Mutating a minibinder against a bacterial DUF6924 domain-containing protein

Target sequence: MPVSTLPQTLNSLVLRTDFSDDAAWHAVCAASSAPSPEGFAAGLSFVSELRFAGLTIEEVMALAGSPRRSFVFVVDGVTVRDSEMPILVIDLLREPGRWFRVVPARMWSVENNLSLANMDFANFADNVDPDGTFRGFG

Starting binder: MKTKEEKIREEIYEISLKIVRSHPLLNESEKKMLEKGLEAFLKTGLPEYLFSVFTQMPRIVASK

A model of the two together, with the target as the first chain:
Amino acid sequence: MPVSTLPQTLNSLVLRTDFSDDAAWHAVCAASSAPSPEGFAAGLSFVSELRFAGLTIEEVMALAGSPRRSFVFVVDGVTVRDSEMPILVIDLLREPGRWFRVVPARMWSVENNLSLANMDFANFADNVDPDGTFRGFG
Amino acid sequence: MKTKEEKIREEIYEISLKIVRSHPLLNESEKKMLEKGLEAFLKTGLPEYLFSVFTQMPRIVASK
């Protein structure tokens, strides 16, 4: 087990790994927290600490020690440089290291349904668009 | 004529609606929000809406 772990959080973790643009970071946080038209919101805990700058998927997984989360969101360089702000989602449970991206408008669906294991990670990862981004089931 | 899938969806909707409406710790505004989610499930058949209702409900209760 790794000596250090990801921070314990009340809600699902959103880990900042790109620190090049504070305005983009804040835009991502606002967009990912916004409720759907039905009023559903993702329960998110945002962590912005320089010690996590530039972490790879493998490095994030190494920090996911005990107690283990089932998944984690990552805001990286891809997220902050793309106008759609595609957020990285990493599986830590069923297929550890598998990943896809989610647009902020659908964050509520991924977060709500993975946090209580209502759906499996694969249900989202198998339904991404050709660019690897989940934008909804249909 | 309704398909088997549509009949099952309506049954799930009706049971879920009863659970939401009868919940002792939800106020009317919270019930209306969850009911909008159930209506989205009824219209689309997408399980993400149904399951999100039952994710949000305990979170609302826990926040009181």

All structures and binding effects described here are computed estimates, and none has been tested by experiment.

1. What happens when the starting binder takes S52L, Q56F and R59K together? Prediction: the variant ranks worse, so the start remains the running best. Originally, binder Ser52 and Gln56 hydrogen-bond to target Asn112, Gln56 also bonds to the backbone of target Ala41, and binder Arg59 forms a salt bridge with target Glu111. The variant cannot be placed reliably on the target. Leucine and phenylalanine side chains cannot supply those hydrogen bonds, which may contribute.

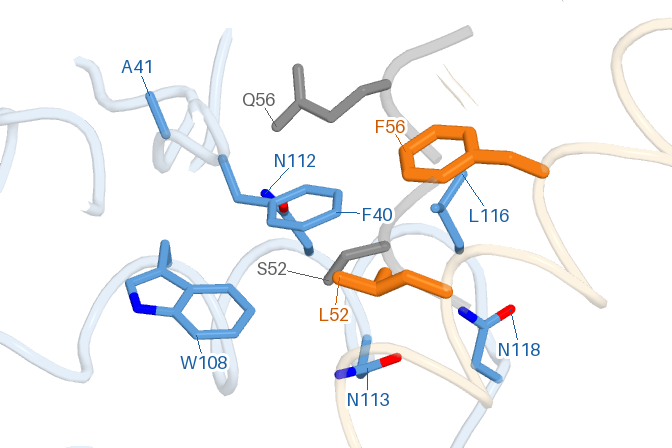
S52L and Q56F, with old side chains in gray, new ones in orange, and target residues including Phe40, Trp108 and Asn112 in blue. Throughout, dashed lines are the polar contacts of just the one model drawn; the description keeps to bonds found in a majority of the models.

2. How does S52T fare on its own? Prediction: the modelled interface improves, and the mutation is carried forward. Like serine, Thr52 in the binder's third helix rests against target Phe40, Trp108 and Asn112, but its hydrogen bond goes to target Asn113 instead of Asn112. Threonine probably suits this partly aromatic, partly polar site because it adds a methyl group while keeping a hydroxyl.

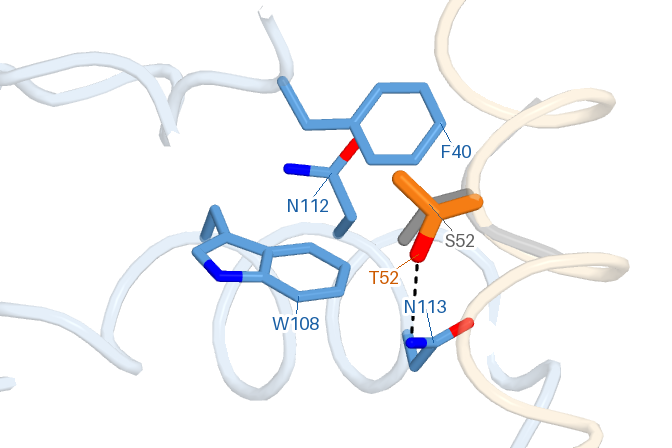
S52T among target Phe40, Trp108, Asn112 and Asn113.

3. What do G37T and F51N do to the running best? Prediction: computed binding goes down sharply, and neither is kept. Binder Gly37, in the second helix, grazes target Glu38 and Phe40, while binder Phe51 lies against target Asn118 and Met119. The variant has no dependable binding geometry. Added bulk at position 37 or lost packing at 51 could be responsible.

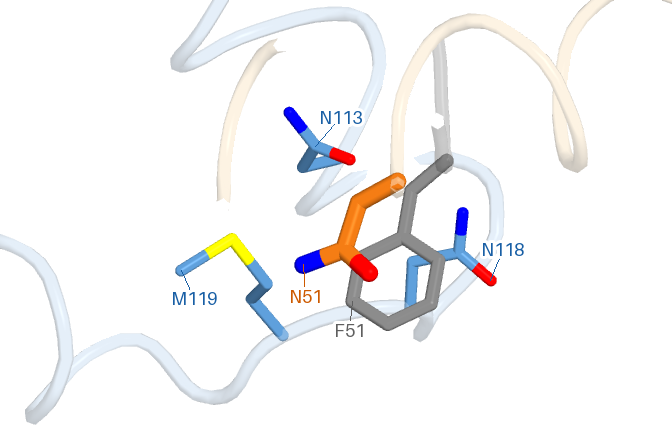
F51N beside target Asn113, Asn118 and Met119.

4. And if G37Q is the only mutation? Prediction: it is computed to be strongly unfavorable, so glycine stays. The light contact of binder Gly37 with target Glu38 and Phe40 gives way to an uncertain placement of the whole binder. A residue that hardly touches the target can still matter, perhaps because having no side chain lets its helix approach closely.

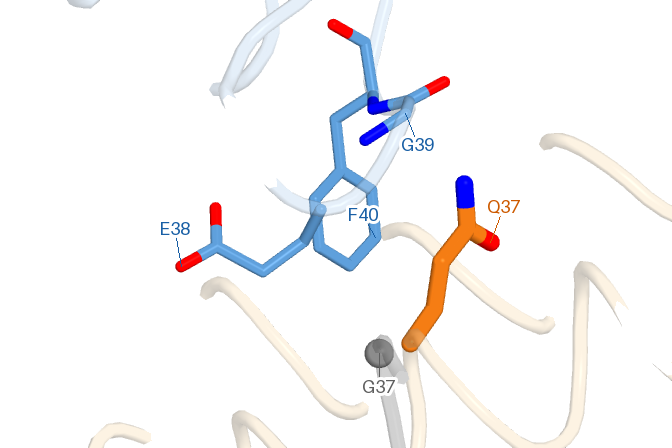
G37Q near target Glu38, Gly39 and Phe40.

5. What is the effect of R59M? Prediction: the variant ranks far worse and is set aside. Arg59, in the binder's third helix, pairs with target Glu111 and hydrogen-bonds to target Ser115. Methionine is long but uncharged, and yields no trustworthy model of the complex. The likely explanation is that this site needs arginine's charged, hydrogen-donating tip.

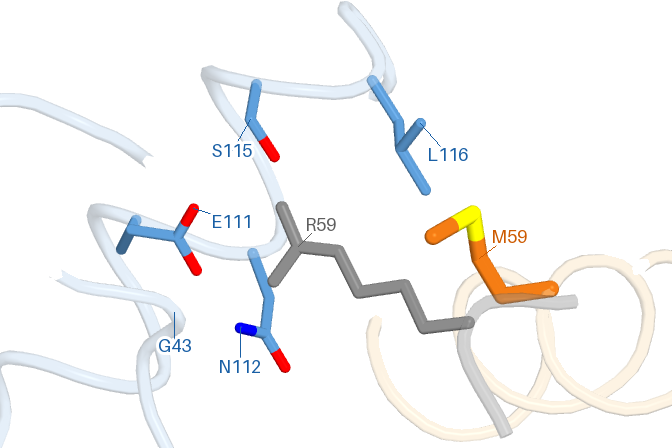
R59M with target Glu111, Ser115 and Leu116.

6. Where do A40Q, L46N and E48D take the design? Prediction: computed binding goes up, and all three join the running best. Binder position 40 still meets target Glu38, and position 46 still meets target Phe137. The shorter binder Asp48 retains glutamate's contacts with target Trp108 and Phe137 and its hydrogen bond to target Ser109, and now also nestles against that serine. Elsewhere, binder Tyr49 gains a hydrogen bond to target Arg106 and leaves Glu38, while binder Val53 eases off target Phe40. A snugger fit at Ser109 may help, but no mutation can be credited separately.

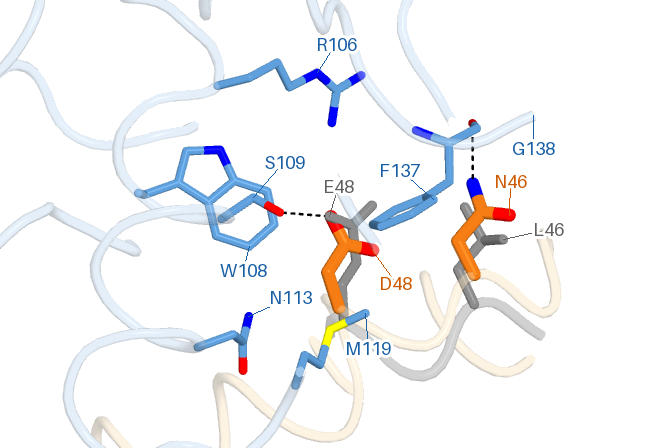
E48D and L46N near target Trp108, Ser109 and Phe137.

7. What follows from P47L and F51G? Prediction: the modelled interface improves greatly, and both are retained. Binder Leu47 only brushes target Met119, as proline does. Binder Gly51 gives up phenylalanine's packing against target Asn118 and Met119 but keeps the backbone hydrogen bond to Asn118. The backbone of binder Asp48 gains a bond to target Asn113, while binder Tyr49 loses its bond to target Arg106. Removing the ring may let the third helix settle differently, or replacing proline may alter its first turn. The two effects cannot be separated here.

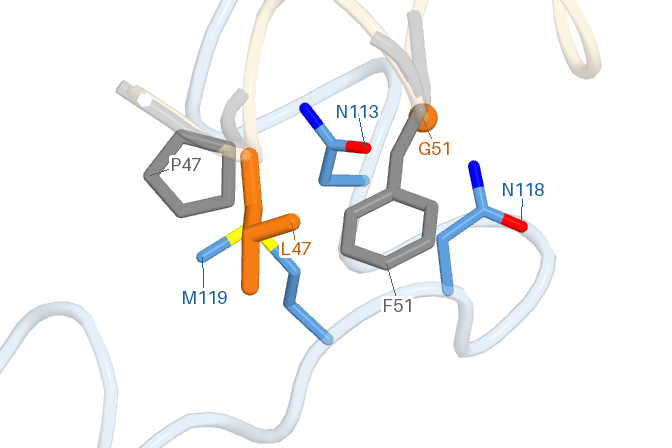
F51G and P47L with target Asn113, Asn118 and Met119.

8. How do L34N, F54W and Q56D compare with the running best? Prediction: together they rank far worse and are dropped. Binder Leu34 and Phe54 only skim target Phe40 and Leu116, respectively, whereas binder Gln56 lies on Phe40 and hydrogen-bonds to target Ala41 and Asn112. The new contacts cannot be assigned with confidence. Aspartate is shorter and lacks glutamine's amide donor, a plausible cost, though the other mutations could also disturb the binder's fold.

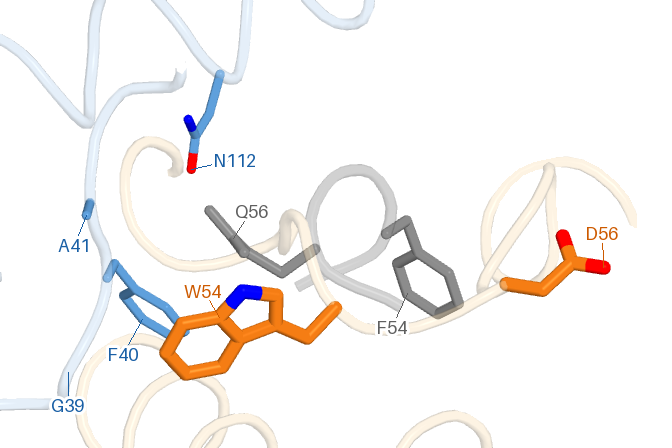
Q56D and F54W, laid onto the earlier design's pose, with target Phe40, Ala41 and Asn112.

9. What does V53A do? Prediction: the modelled interface deteriorates, and valine stays. Either residue at this position in the binder's third helix makes only glancing contact with target Phe40, so the contacts do not explain the result.

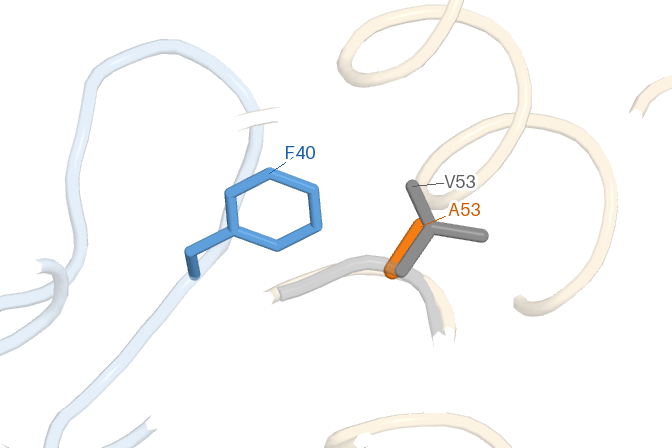
V53A beside target Phe40.

10. How does the pair Q40D and T52I fare? Prediction: computed binding goes down steeply, and the pair is discarded. Binder Gln40 touches target Glu38, and binder Thr52 hydrogen-bonds to target Asn113, but no reliable arrangement emerges for their replacements. Aspartate may repel Glu38, and isoleucine, although branched like threonine, lacks the hydroxyl. Either could account for the loss.

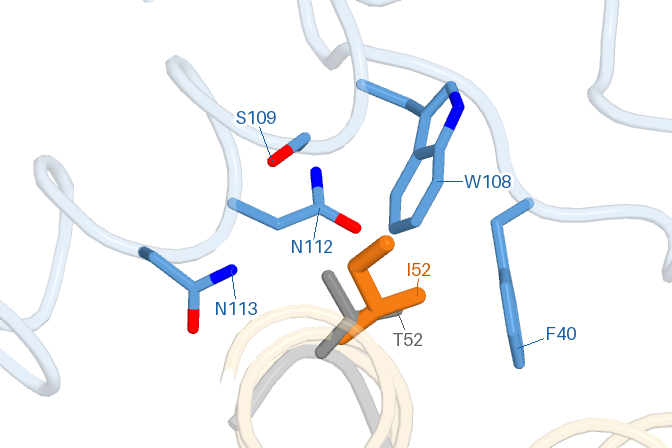
T52I, laid onto the earlier design's pose, among target Phe40, Trp108, Asn112 and Asn113.

11. What about N46M with Y49F? Prediction: the combination is computed to be highly unfavorable and is not adopted. Asn46, in a binder loop, sits against target Phe137, and binder Tyr49 against target Trp108. Where the variant would sit is uncertain. Both mutations remove polar groups, but these packing contacts alone do not explain so large a decline.

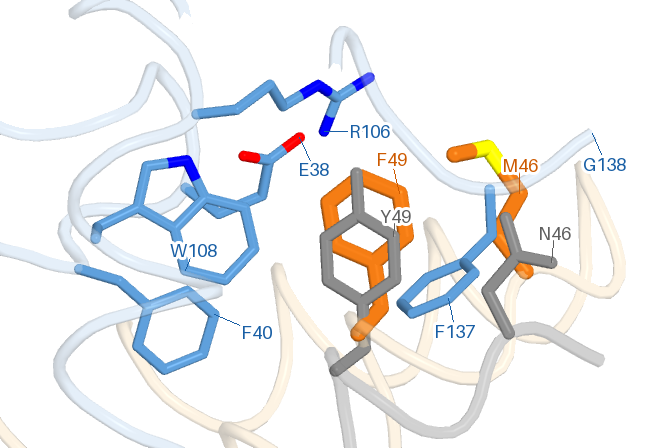
Y49F and N46M with target Arg106, Trp108, Phe137 and Gly138.

12. Which way do M33Q, K36E and L47V move the design? Prediction: it ranks worse, leaving the running best unchanged. Binder Gln33 keeps methionine's contacts with target Gly39 and Phe40 and adds a hydrogen bond to the Gly39 backbone. Binder Val47 meets target Met119 more fully than leucine does. However, binder Glu36 replaces a positive charge with a negative one beside target Glu38, and repulsion may outweigh the added contacts.

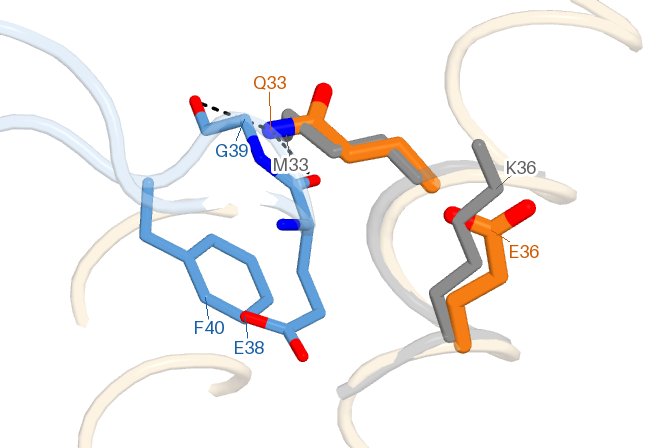
M33Q and K36E near target Glu38, Gly39 and Phe40.

13. What happens with D48Y alone? Prediction: the modelled interface deteriorates severely, so aspartate remains. Binder Asp48 hydrogen-bonds to target Ser109, touches target Phe137 and bonds through its backbone to target Asn113. With tyrosine, no convincing complex is found. Its ring is probably too large for a site that accommodates aspartate or glutamate.

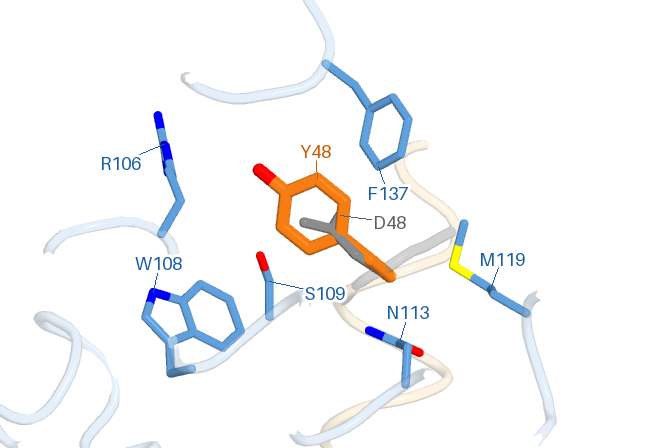
D48Y among target Ser109, Asn113 and Phe137.

14. How does the design respond to P58A? Prediction: it ranks better and becomes the running best. Proline and alanine alike scarcely reach target Leu116, so the contacts offer no explanation. Alanine may steady the binder's third helix next to Arg59, since it restores the backbone amide hydrogen that proline lacks.

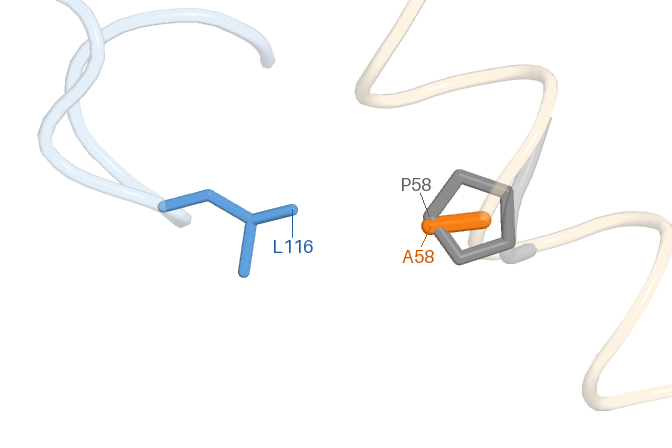
P58A beside target Leu116.

15. What comes of M33S and L47M? Prediction: computed binding is about the same, and the running best stands. Binder Ser33 trades methionine's packing against target Gly39 and Phe40 for a hydrogen bond to the backbone of target Glu38. Binder Met47, like leucine, just grazes target Met119. The new bond may roughly offset the lost packing.

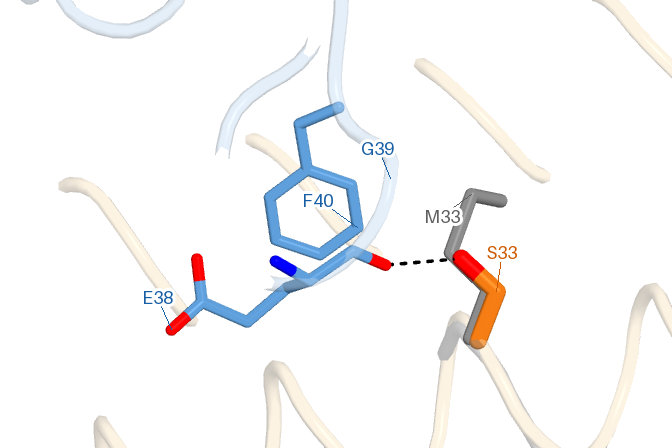
M33S with target Glu38, Gly39 and Phe40.

16. Where does a variant with K36R and G37N land? Prediction: it ranks far worse and is not kept. Binder Asn37 presses against target Glu38 and Phe40, which glycine only brushes, while binder Arg36 has less contact with Glu38 than lysine does. As with threonine and glutamine, a side chain at position 37 may obstruct close approach, though K36R could contribute.

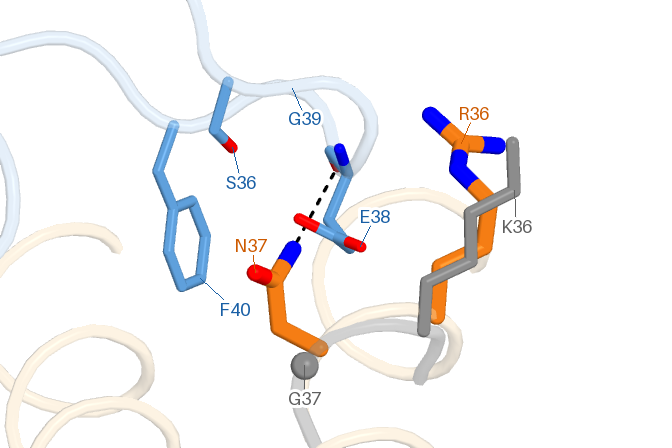
G37N and K36R near target Glu38, Gly39 and Phe40.

The best design overall is variant 14, carrying A40Q, L46N, P47L, E48D, F51G, S52T and P58A. It ranks far better than the start, and its interface is predicted with confidence.

Final binder: MKTKEEKIREEIYEISLKIVRSHPLLNESEKKMLEKGLEQFLKTGNLDYLGTVFTQMARIVASK

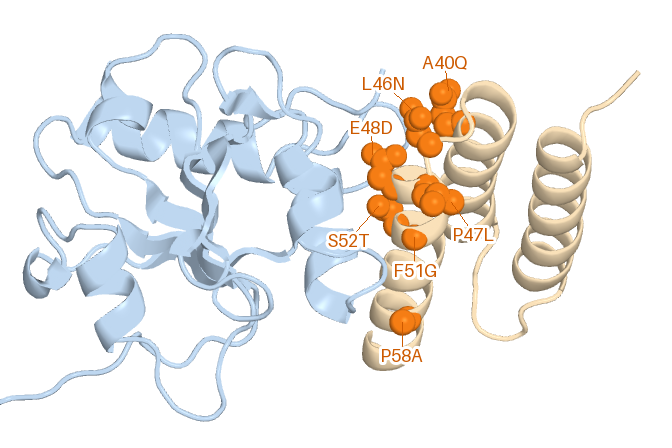
The final complex, with the target pale blue, the binder pale orange and side chains that differ from the start as orange spheres.

What does this target want from a binder? The predictions favor a third helix that presents compact polar side chains: binder Asp48 to target Ser109, binder Thr52 to target Asn113, and binder Thr55, never varied here, to target Asn112 and Asn118. Farther along, they favor the amide of binder Gln56 at target Ala41 and Asn112, and the positive charge of binder Arg59 at target Glu111. Around these, binder Tyr49 lays a ring against target Trp108, binder Asn46 meets target Phe137 and the Gly138 backbone, and binder Met33, Lys36 and Gln40 cover the target loop from Glu38 to Phe40.

In the binder, the predictions also favor glycine at 37, valine over alanine at 53, alanine over proline at 58, and Gly51 together with Leu47. They disfavor a side chain at 37, a bulky ring at 48 and the loss of arginine at 59. Less certainly, because those mutations come in groups, they argue against purely hydrophobic residues at 52, replacing Gln56, and acidic residues facing target Glu38.